# Reading a Minibinder Interface on SecB, One Mutant at a Time

The target was SecB, a bacterial chaperone that helps deliver proteins for export. The binder was a 77-residue minibinder. Structures and binding effects alike were computed from modelled interfaces; nothing here was measured.

Target sequence: MEQIKNSEFKFLGYRISKIECIIEDNFGVMSEKINHKINIINNFDSKNSRFVEVVLDISVKTESNSFNFFLQIKGGFEGNSEMDDILFKKLSQQNAPAILFPFARSIITSYTAQANIPPIILPALNFSQSN

Starting design: DDKELDAAFAELKKYLPPGDRQIADALYDYFKIAGYKVEFVEARPDKDVPGYHDFVFRATDKKTGESFNLPLLAPAQ

A model of the two together, with the target as the first chain:
């Protein structure tokens, strides 16, 4: 049986475009709240209407900025040329971040563990209720 | 362990649009290497795209016990 080549939404790969981690000498001296922020940016290509670059900007920092971590991960995704516009947008906004997030989470956890500081574990990625 | 992962991804593939197997394969390879347990949580009809459901899977890191949800938009049939 031949492999079916028709894919409605293809993951083309990802790259980490930025990692930044600053740890001040006073980190760990007292218990601090850790704040997380995840921004999702969809860069739809003007020449190929079925290509999107999806970017996750992930910031993790203590309130005092004694620990400040930033990760930018970029993924390329391409939809079928005949795909409905609303479907392509929804997949880019929902499935693409869901695909990228496990890679980002693993990288942040591994980096902090190898830096010999308490591992930082990202919160679950929250999506809107569908009802 | 591997049987549970295999079953979860076989189920996921049934609900993906035709040709999205590459996404499932990439996630499968990652979760297998990273030691994740994957479970199906729920499916709900998507309110914006007729014929599609929001499929929610929960991935649990076996090493740390931490979990996160993996919601994917896919056809109902």
């Amino acid at each position: 049986m031949e492999q079916i080549k028709n894919s409605e939404f293809k993951f083309l790969g990802y790259r980490i475009s930025k990692i930044e981690c600053i740890i001040e000498d006073n980190f760990g001296v007292m218990s601090e709240k850790i704040n997380h922020k995840i921004n999702i940016i969809n860069n739809f290509d003007s020449k190929n209407s079925r290509f999107v670059e999806v970017v996750l900007d992930i910031s993790v920092k203590t309130e005092s900025n004694s620990f400040n971590f930033f990760l930018q991960i970029k993924g390329g995704f391409e939809g079928n040329s005949e795909m409905d516009d609303i479907l392509f947008k929804k997949l880019s906004q929902q499935n693409a971040p869901a695909i990228l997030f496990p890679f980002a989470r693993s990288i942040i956890t591994s980096y902090t563990a190898q830096a010999n500081i308490p591992p930082i574990i990202l919160p679950a990625l929250n999506f809107s209720q569908s009802n | 362990d591997d049987k549970e992962l295999d079953a979860a991804f076989a189920e996921l593939k049934k609900y993906l649009p035709p040709g999205d197997r590459q996404i499932a394969d990439a996630l499968y390879d990652y979760f297998k290497i990273a030691g994740y347990k994957v479970e199906f949580v729920e499916a709900r009809p998507d309110k914006d795209v007729p014929g599609y459901h929001d499929f929610v899977f929960r991935a649990t890191d076996k090493k740390t016990g931490e979990s996160f949800n993996l919601p994917l938009l896919a056809p109902a049939q």

The starting design laid its second helix and third strand against the target. On helix 2, I23 packed on target F9, F11 and I99, L27 on I99, and F31 on P102, while Y30 packed on P102 and S106 and hydrogen-bonded to both. On strand 3, F68 covered target F101, P102, R105 and A124, L70 met A98, L72 met N95, and L73 packed on K90 and L91, with a backbone hydrogen bond to N95. Between them, loop residues D46 and D48 formed salt bridges with target K90, and Y52 packed on L87.

Each mutant below was compared with the template, meaning the best design so far. A mutant became the new template only if the calculation favored it.

## 1. L27I + K47R + L73F

The triple mutant L27I + K47R + L73F was disfavored by the calculation, so the template stayed. L27 had packed on target I99 and L73 on K90 and L91, while loop residue K47 had no steady partner. None of the three new side chains settled into a reliable modelled position. Phenylalanine is bulkier than leucine and may have fitted poorly at 73, but the mutations were not separated.

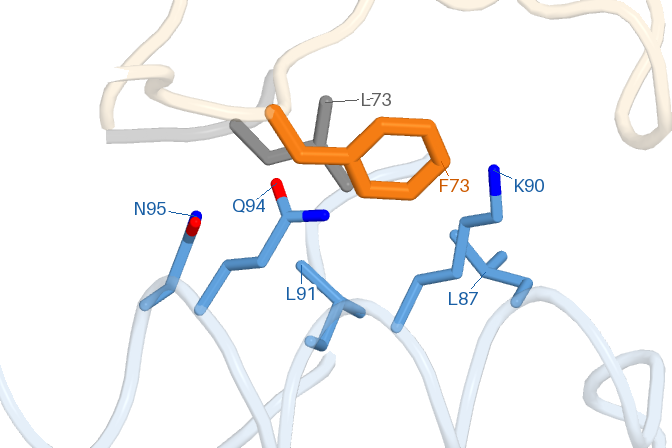
Close-up of L73F with target residues L87, K90, L91, Q94 and N95; the old side chain is gray, the new one orange and the target blue. These views use one predicted model apiece and draw its polar contacts as dashes; only those that persist from model to model count as bonds in the text.

## 2. Q22G + Y28R

For Q22G + Y28R, both on helix 2, the calculation showed no real preference, and the template was kept. Q22 had only grazed target K10, and Y28 had held no lasting contact. Neither replacement was placed with confidence. With so little contact at stake, a flat result is unsurprising.

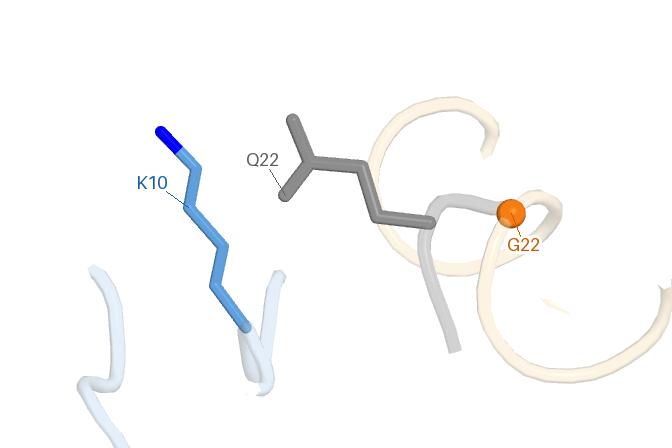
Close-up of Q22G with target residue K10.

## 3. A8V

A8V, on helix 1, was neither favored nor disfavored by the calculation, and the template did not change. Neither alanine nor valine touched the target steadily. The one difference lay elsewhere: binder Q22 gained a hydrogen bond to the backbone of target F11, with no visible benefit to the prediction.

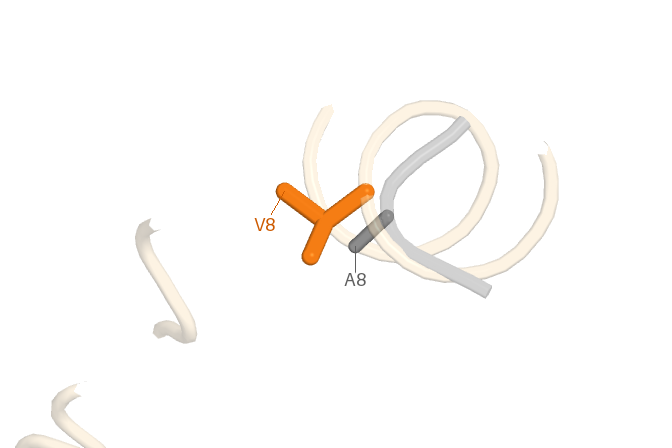
Close-up of A8V, where no target residue is close enough to be drawn.

## 4. F31Y + L72A

Pairing F31Y on helix 2 with L72A on strand 3 gave a mutant that the calculation disfavored, leaving the template in place. F31 had packed on target P102 and L72 on N95; neither new side chain took up a dependable position. Alanine is much smaller than leucine and probably offered N95 less to pack against, though the pair does not show which mutation mattered.

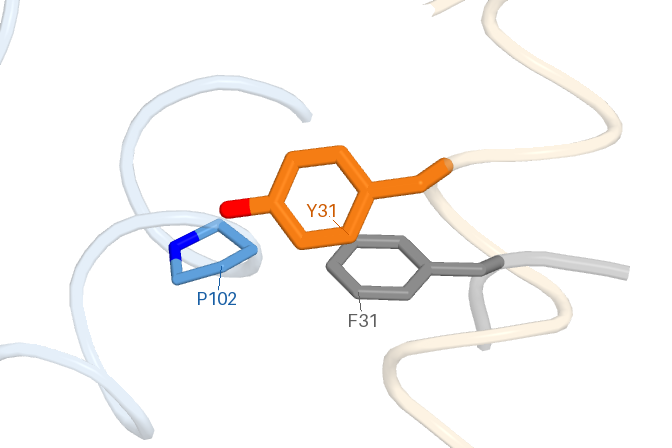
Close-up of F31Y with target residue P102.

## 5. Q22G

Q22G alone left the prediction about where it was, so the template stood. The glutamine's light touch on target K10 disappeared, and glycine, having no side chain, put nothing steady in its place. That contact was apparently worth little.

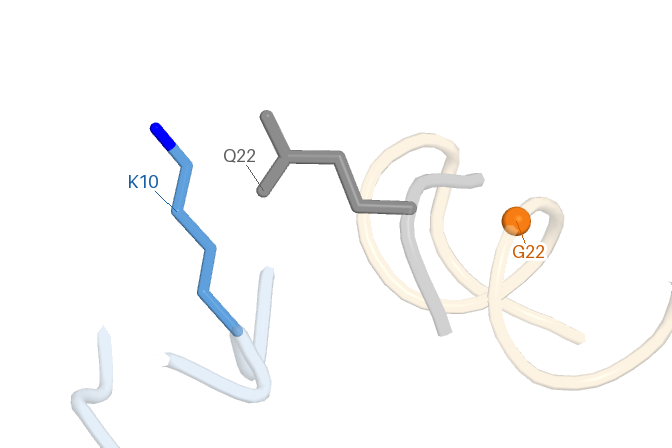
Close-up of Q22G with target residue K10.

## 6. P17Y + L72A

P17Y, in a loop, was joined to L72A on strand 3, and the double mutant was disfavored by the calculation. The template remained. P17 had lightly touched target E8, whereas L72 had packed on N95. Neither replacement was modelled reliably. A shortened side chain at 72 may again have cost packing, but P17Y cannot be cleared of blame.

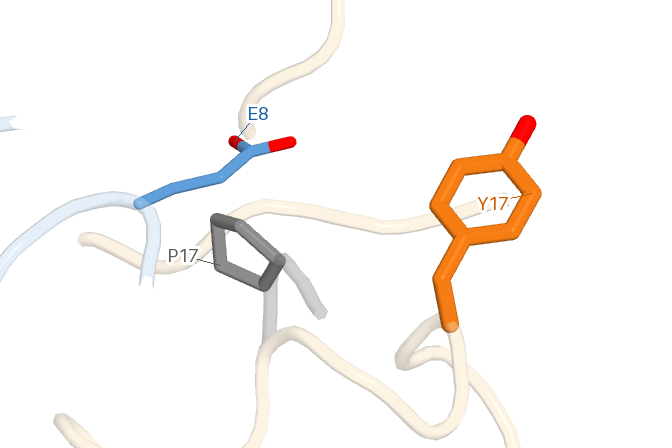
Close-up of P17Y with target residue E8, the variant laid onto the earlier design's pose.

## 7. R44L

The R44L mutant, changed on strand 1, came out level with the template, which was retained. R44 had made only a marginal contact with target S130, and L44 found no confident place. Swapping charge for a nonpolar side chain seemed to matter little where the target was hardly engaged.

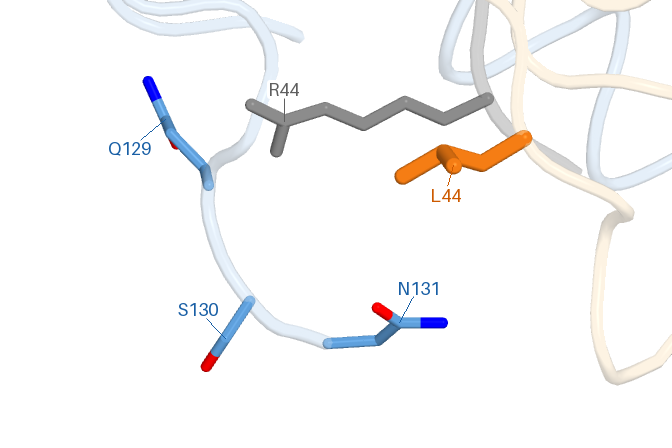
Close-up of R44L with target residues S130, Q129 and N131.

## 8. L70D

L70D, on strand 3, was disfavored by the calculation, and the template was unchanged. L70 had packed on target A98; D70 had no reliable modelled position. This was a single mutation, so the penalty belongs to it. A likely reason is that a charged aspartate is a poor substitute for leucine beside a nonpolar alanine.

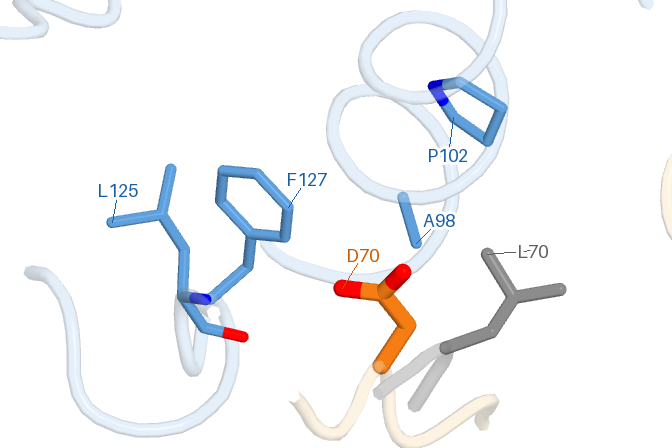
Close-up of L70D with target residues A98, P102, L125 and F127.

## 9. A8V + Q22G + F31N

The combination A8V + Q22G + F31N was strongly favored by the calculation and became the new template, carrying all three mutations. N31 gave up the packing of F31 on target P102, and none of the new side chains made a steady contact. Instead, the binder shifted: D29 now packed on P102, while Y30 packed on A98 and hydrogen-bonded to its backbone. Lost in exchange were I23 on I99, Y30 on S106 and F68 on F101.

A8V and Q22G had each been neutral alone, which points toward F31N, but it was never tested by itself. Perhaps the smaller asparagine allowed the shift.

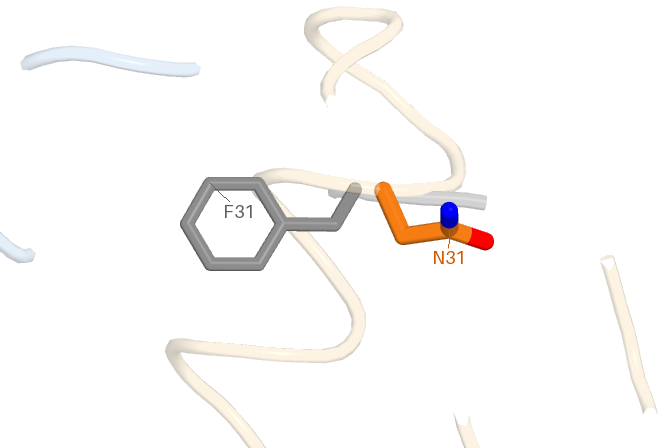
Close-up of F31N, the old binder laid onto the new pose, with no target residue close enough to be drawn.

## 10. A26G + N69Y

A26G on helix 2 and N69Y on strand 3 made a mutant strongly disfavored by the calculation, and the template held. A26 had brushed target I99, and G26 still brushed I99 along with F11. N69 had lightly touched F127, a contact Y69 did not keep. Changes this small do not explain so large a drop.

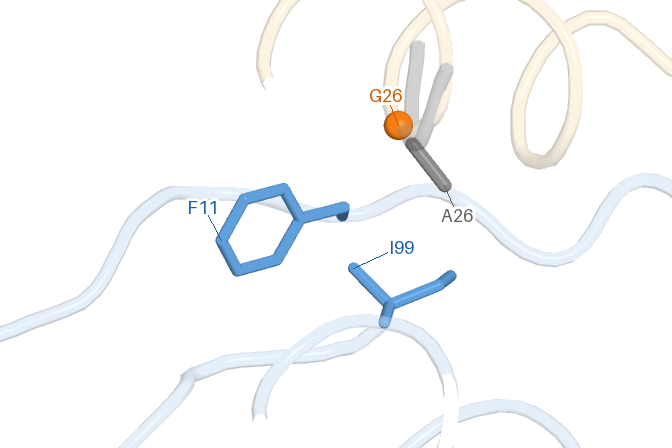
Close-up of A26G with target residues F11 and I99, the old binder laid onto the new pose.

## 11. V49A + L72Q

With V49A in a loop and L72Q on strand 3, the mutant was strongly disfavored by the calculation; the template stayed. V49 had packed on target L87 and L72 on N95, and neither new side chain was placed with confidence. Alanine has less nonpolar surface to offer L87, and glutamine is more polar than leucine. Either could have contributed.

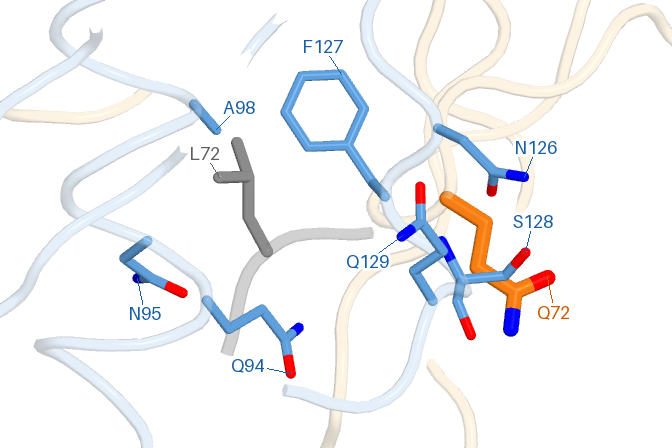
Close-up of L72Q with target residues Q94, N95, A98, N126, F127, S128 and Q129, the variant laid onto the earlier design's pose.

## 12. L73P

L73P alone was strongly disfavored by the calculation, so the template was kept. L73 had packed on target K90 and L91 and made a backbone hydrogen bond to N95. P73 packed on L87 and L91, but that hydrogen bond was gone, plausibly because proline's backbone has less capacity to form one. The pose also shifted: Y30 lost both its contacts with A98, and binder D25 came near target E8, which carries the same negative charge.

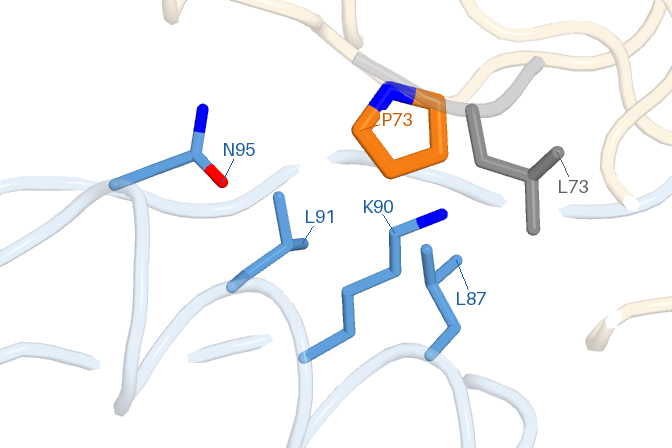
Close-up of L73P with target residues L87, K90, L91 and N95, the old binder laid onto the new pose.

## 13. Y28R

Y28R, on helix 2, was favored by the calculation and joined the template. Neither tyrosine nor arginine made a steady contact with the target, so the contacts do not explain the gain. The same mutation, paired with Q22G on the starting design, had made no real difference; its predicted value seems to depend on the surrounding design.

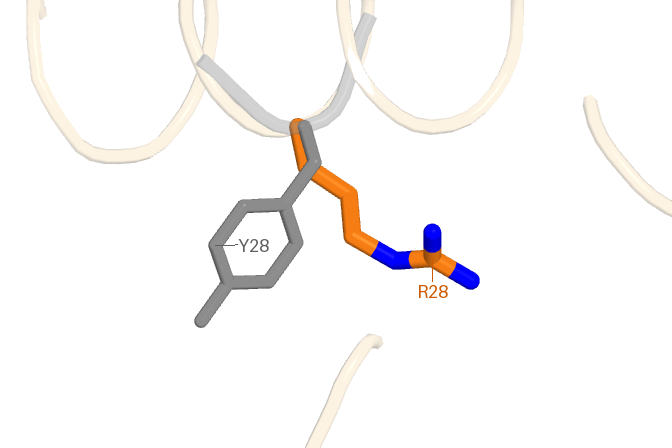
Close-up of Y28R, where no target residue is close enough to be drawn.

## 14. D46N + D61F

The double mutant D46N + D61F was favored by the calculation, and both mutations entered the template. Each removed a salt bridge: loop residue D46 had paired with target K90, and D61 on strand 2 with R105. N46 only grazed K90, while F61 packed on R105 and T109. As the pose shifted, I33 gained a backbone hydrogen bond to S106 and V49 packed on K90, though Y36 lost its hydrogen bond to R105.

The broad aromatic surface of F61 may have repaid the lost charge pairing, but the two mutations were not tested apart.

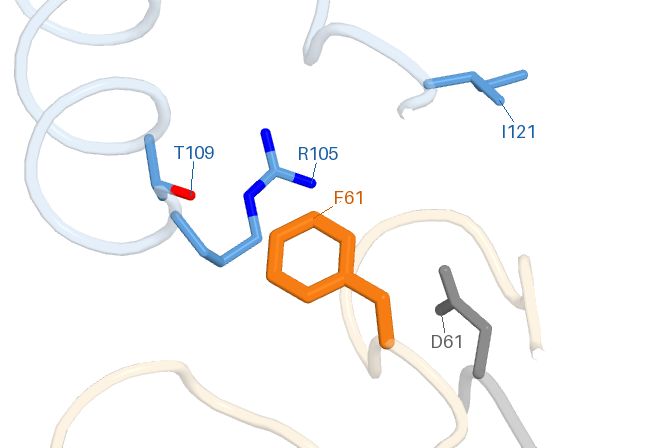
Close-up of D61F with target residues R105, T109 and I121.

## 15. N46S + Y52K + P71A

N46S, Y52K and P71A together produced a mutant strongly disfavored by the calculation, and the template stood. Y52, on strand 2, had packed on target L87; K52 held nothing steadily, and S46 lost the light touch on K90. P71, on strand 3, had packed on Q94 and F127, whereas A71 met E8, K10, F9 and F11 in a different pose altogether. Charged lysine is a doubtful replacement for an aromatic side chain on L87, but no single mutation can be held responsible.

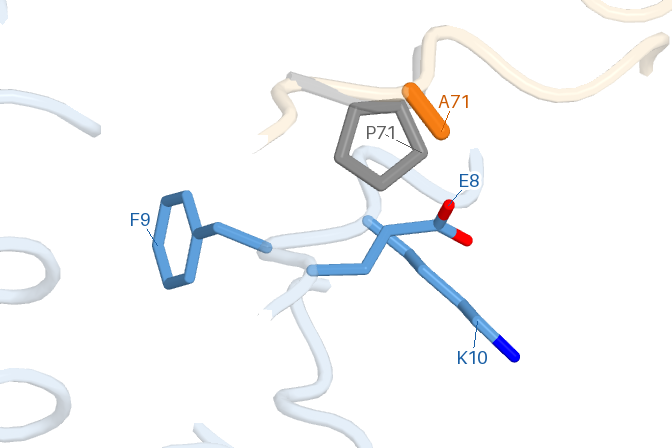
Close-up of P71A with target residues E8, F9 and K10, the old binder laid onto the new pose.

## 16. V49I + F61V + L72M

The mutant V49I + F61V + L72M was strongly disfavored by the calculation, leaving the template as it was. I49 kept the contacts of V49 with target L87 and K90 and added I86. V61, however, packed on I121 rather than on R105 and T109, and M72 touched its neighbors only lightly. The smaller, non-aromatic valine probably could not cover what F61 had covered, though the three changes remain entangled.

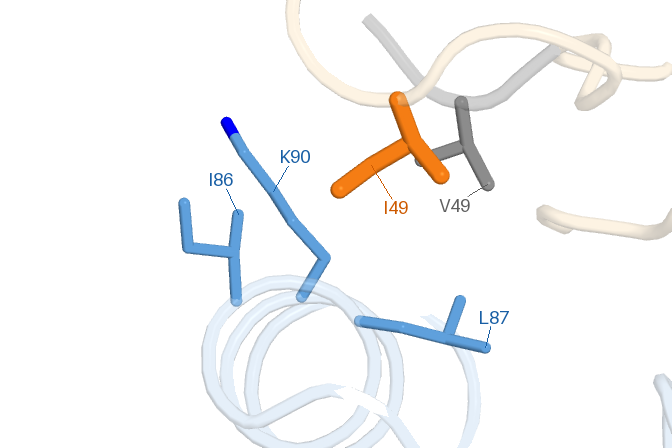
Close-up of V49I with target residues I86, L87 and K90.

## 17. L73F

L73F by itself was strongly disfavored by the calculation, and the template did not move. F73 kept the backbone hydrogen bond to target N95 and packed on more residues than L73 had: L87, K90 and Q94 as well as L91. Yet the pose shifted, and contacts of D29 with P102 and of Y30 with A98 and F101 were lost. The larger ring may have gained locally at the expense of the helix.

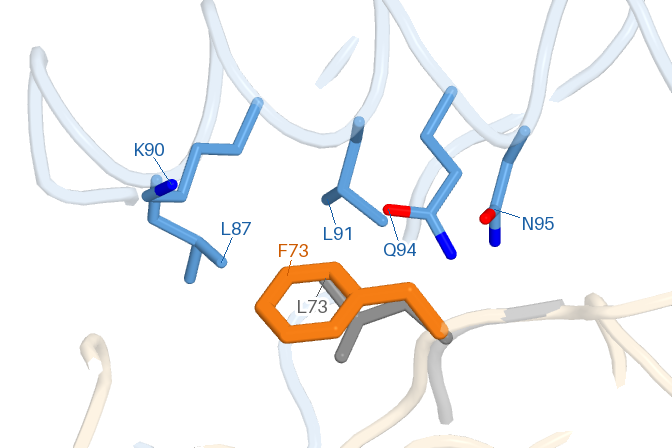
Close-up of L73F with target residues L87, K90, L91, Q94 and N95.

## 18. Y36L

Y36L, on strand 1, was strongly disfavored by the calculation, so the template was retained. Y36 had packed on target F101 and R105, and L36 made no steady contact. D29 also lost P102, Y30 lost F101, and I33 lost its backbone hydrogen bond to S106. Leucine lacks the aromatic ring that probably suited F101 and R105.

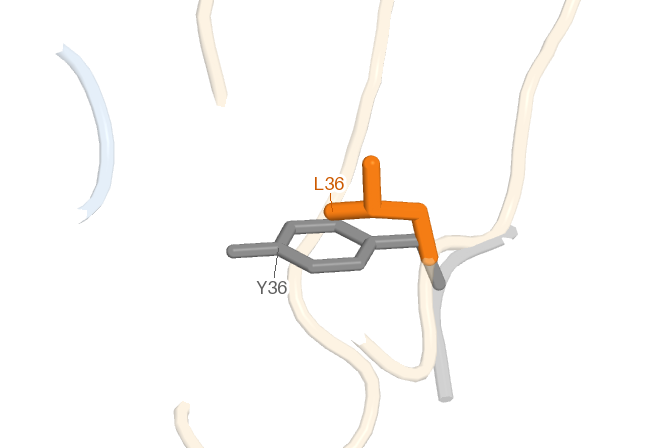
Close-up of Y36L, the old binder laid onto the new pose, with no target residue close enough to be drawn.

## The best design

The overall best was the template that emerged from mutant 14, carrying A8V, Q22G, F31N, Y28R, D46N and D61F. The calculation strongly favored it over the starting design.

Final design: DDKELDAVFAELKKYLPPGDRGIADALRDYNKIAGYKVEFVEARPNKDVPGYHDFVFRATFKKTGESFNLPLLAPAQ

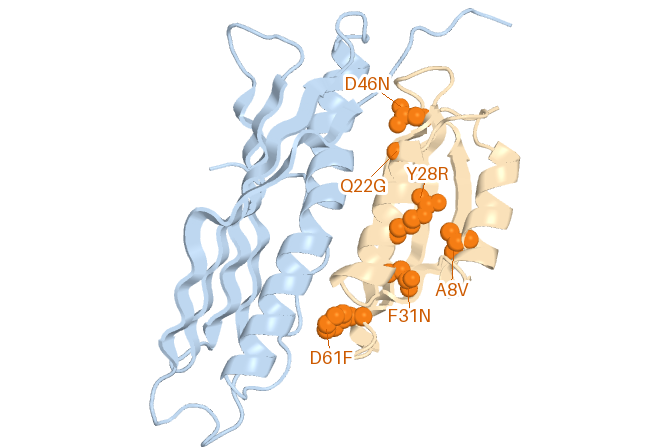
The whole final complex, with the target pale blue, the binder pale orange and the side chains that differ from the start shown as orange spheres.

## What this target wants from a binder

The predictions favor a mostly nonpolar and aromatic interface along the target's helical surface, with a few well-placed polar contacts. L73 is the clearest anchor: it packs on target L91 while its backbone bonds to N95, and both phenylalanine and proline were disfavored there. Leucine also looks best at 72, although alanine, glutamine and methionine were tried only in combinations. At 70, aspartate was disfavored in the starting design, so a charge there is best avoided.

Around target F101 and R105, the predictions favor aromatic side chains. Y36 was clearly preferred to leucine, and F61 arrived in a favored pair, while its loss to valine came in a disfavored triple. On helix 2, Y30 reaches A98, F101 and P102, and asparagine at 31 appeared in the mutant that brought Y30 to A98. Near L87 and K90, the predictions support keeping V49 and Y52, with less certainty because their replacements were never isolated. D48 still forms a salt bridge with K90 in the final design, so losing the one from D46 was evidently tolerable.

Positions 8, 22 and 44 had little predicted influence when changed alone. Position 28 is a caution: arginine helped only in the later template, without a contact to explain it. The broader lesson is to judge a mutation by the whole pose, since F73 gained contacts locally and was still strongly disfavored.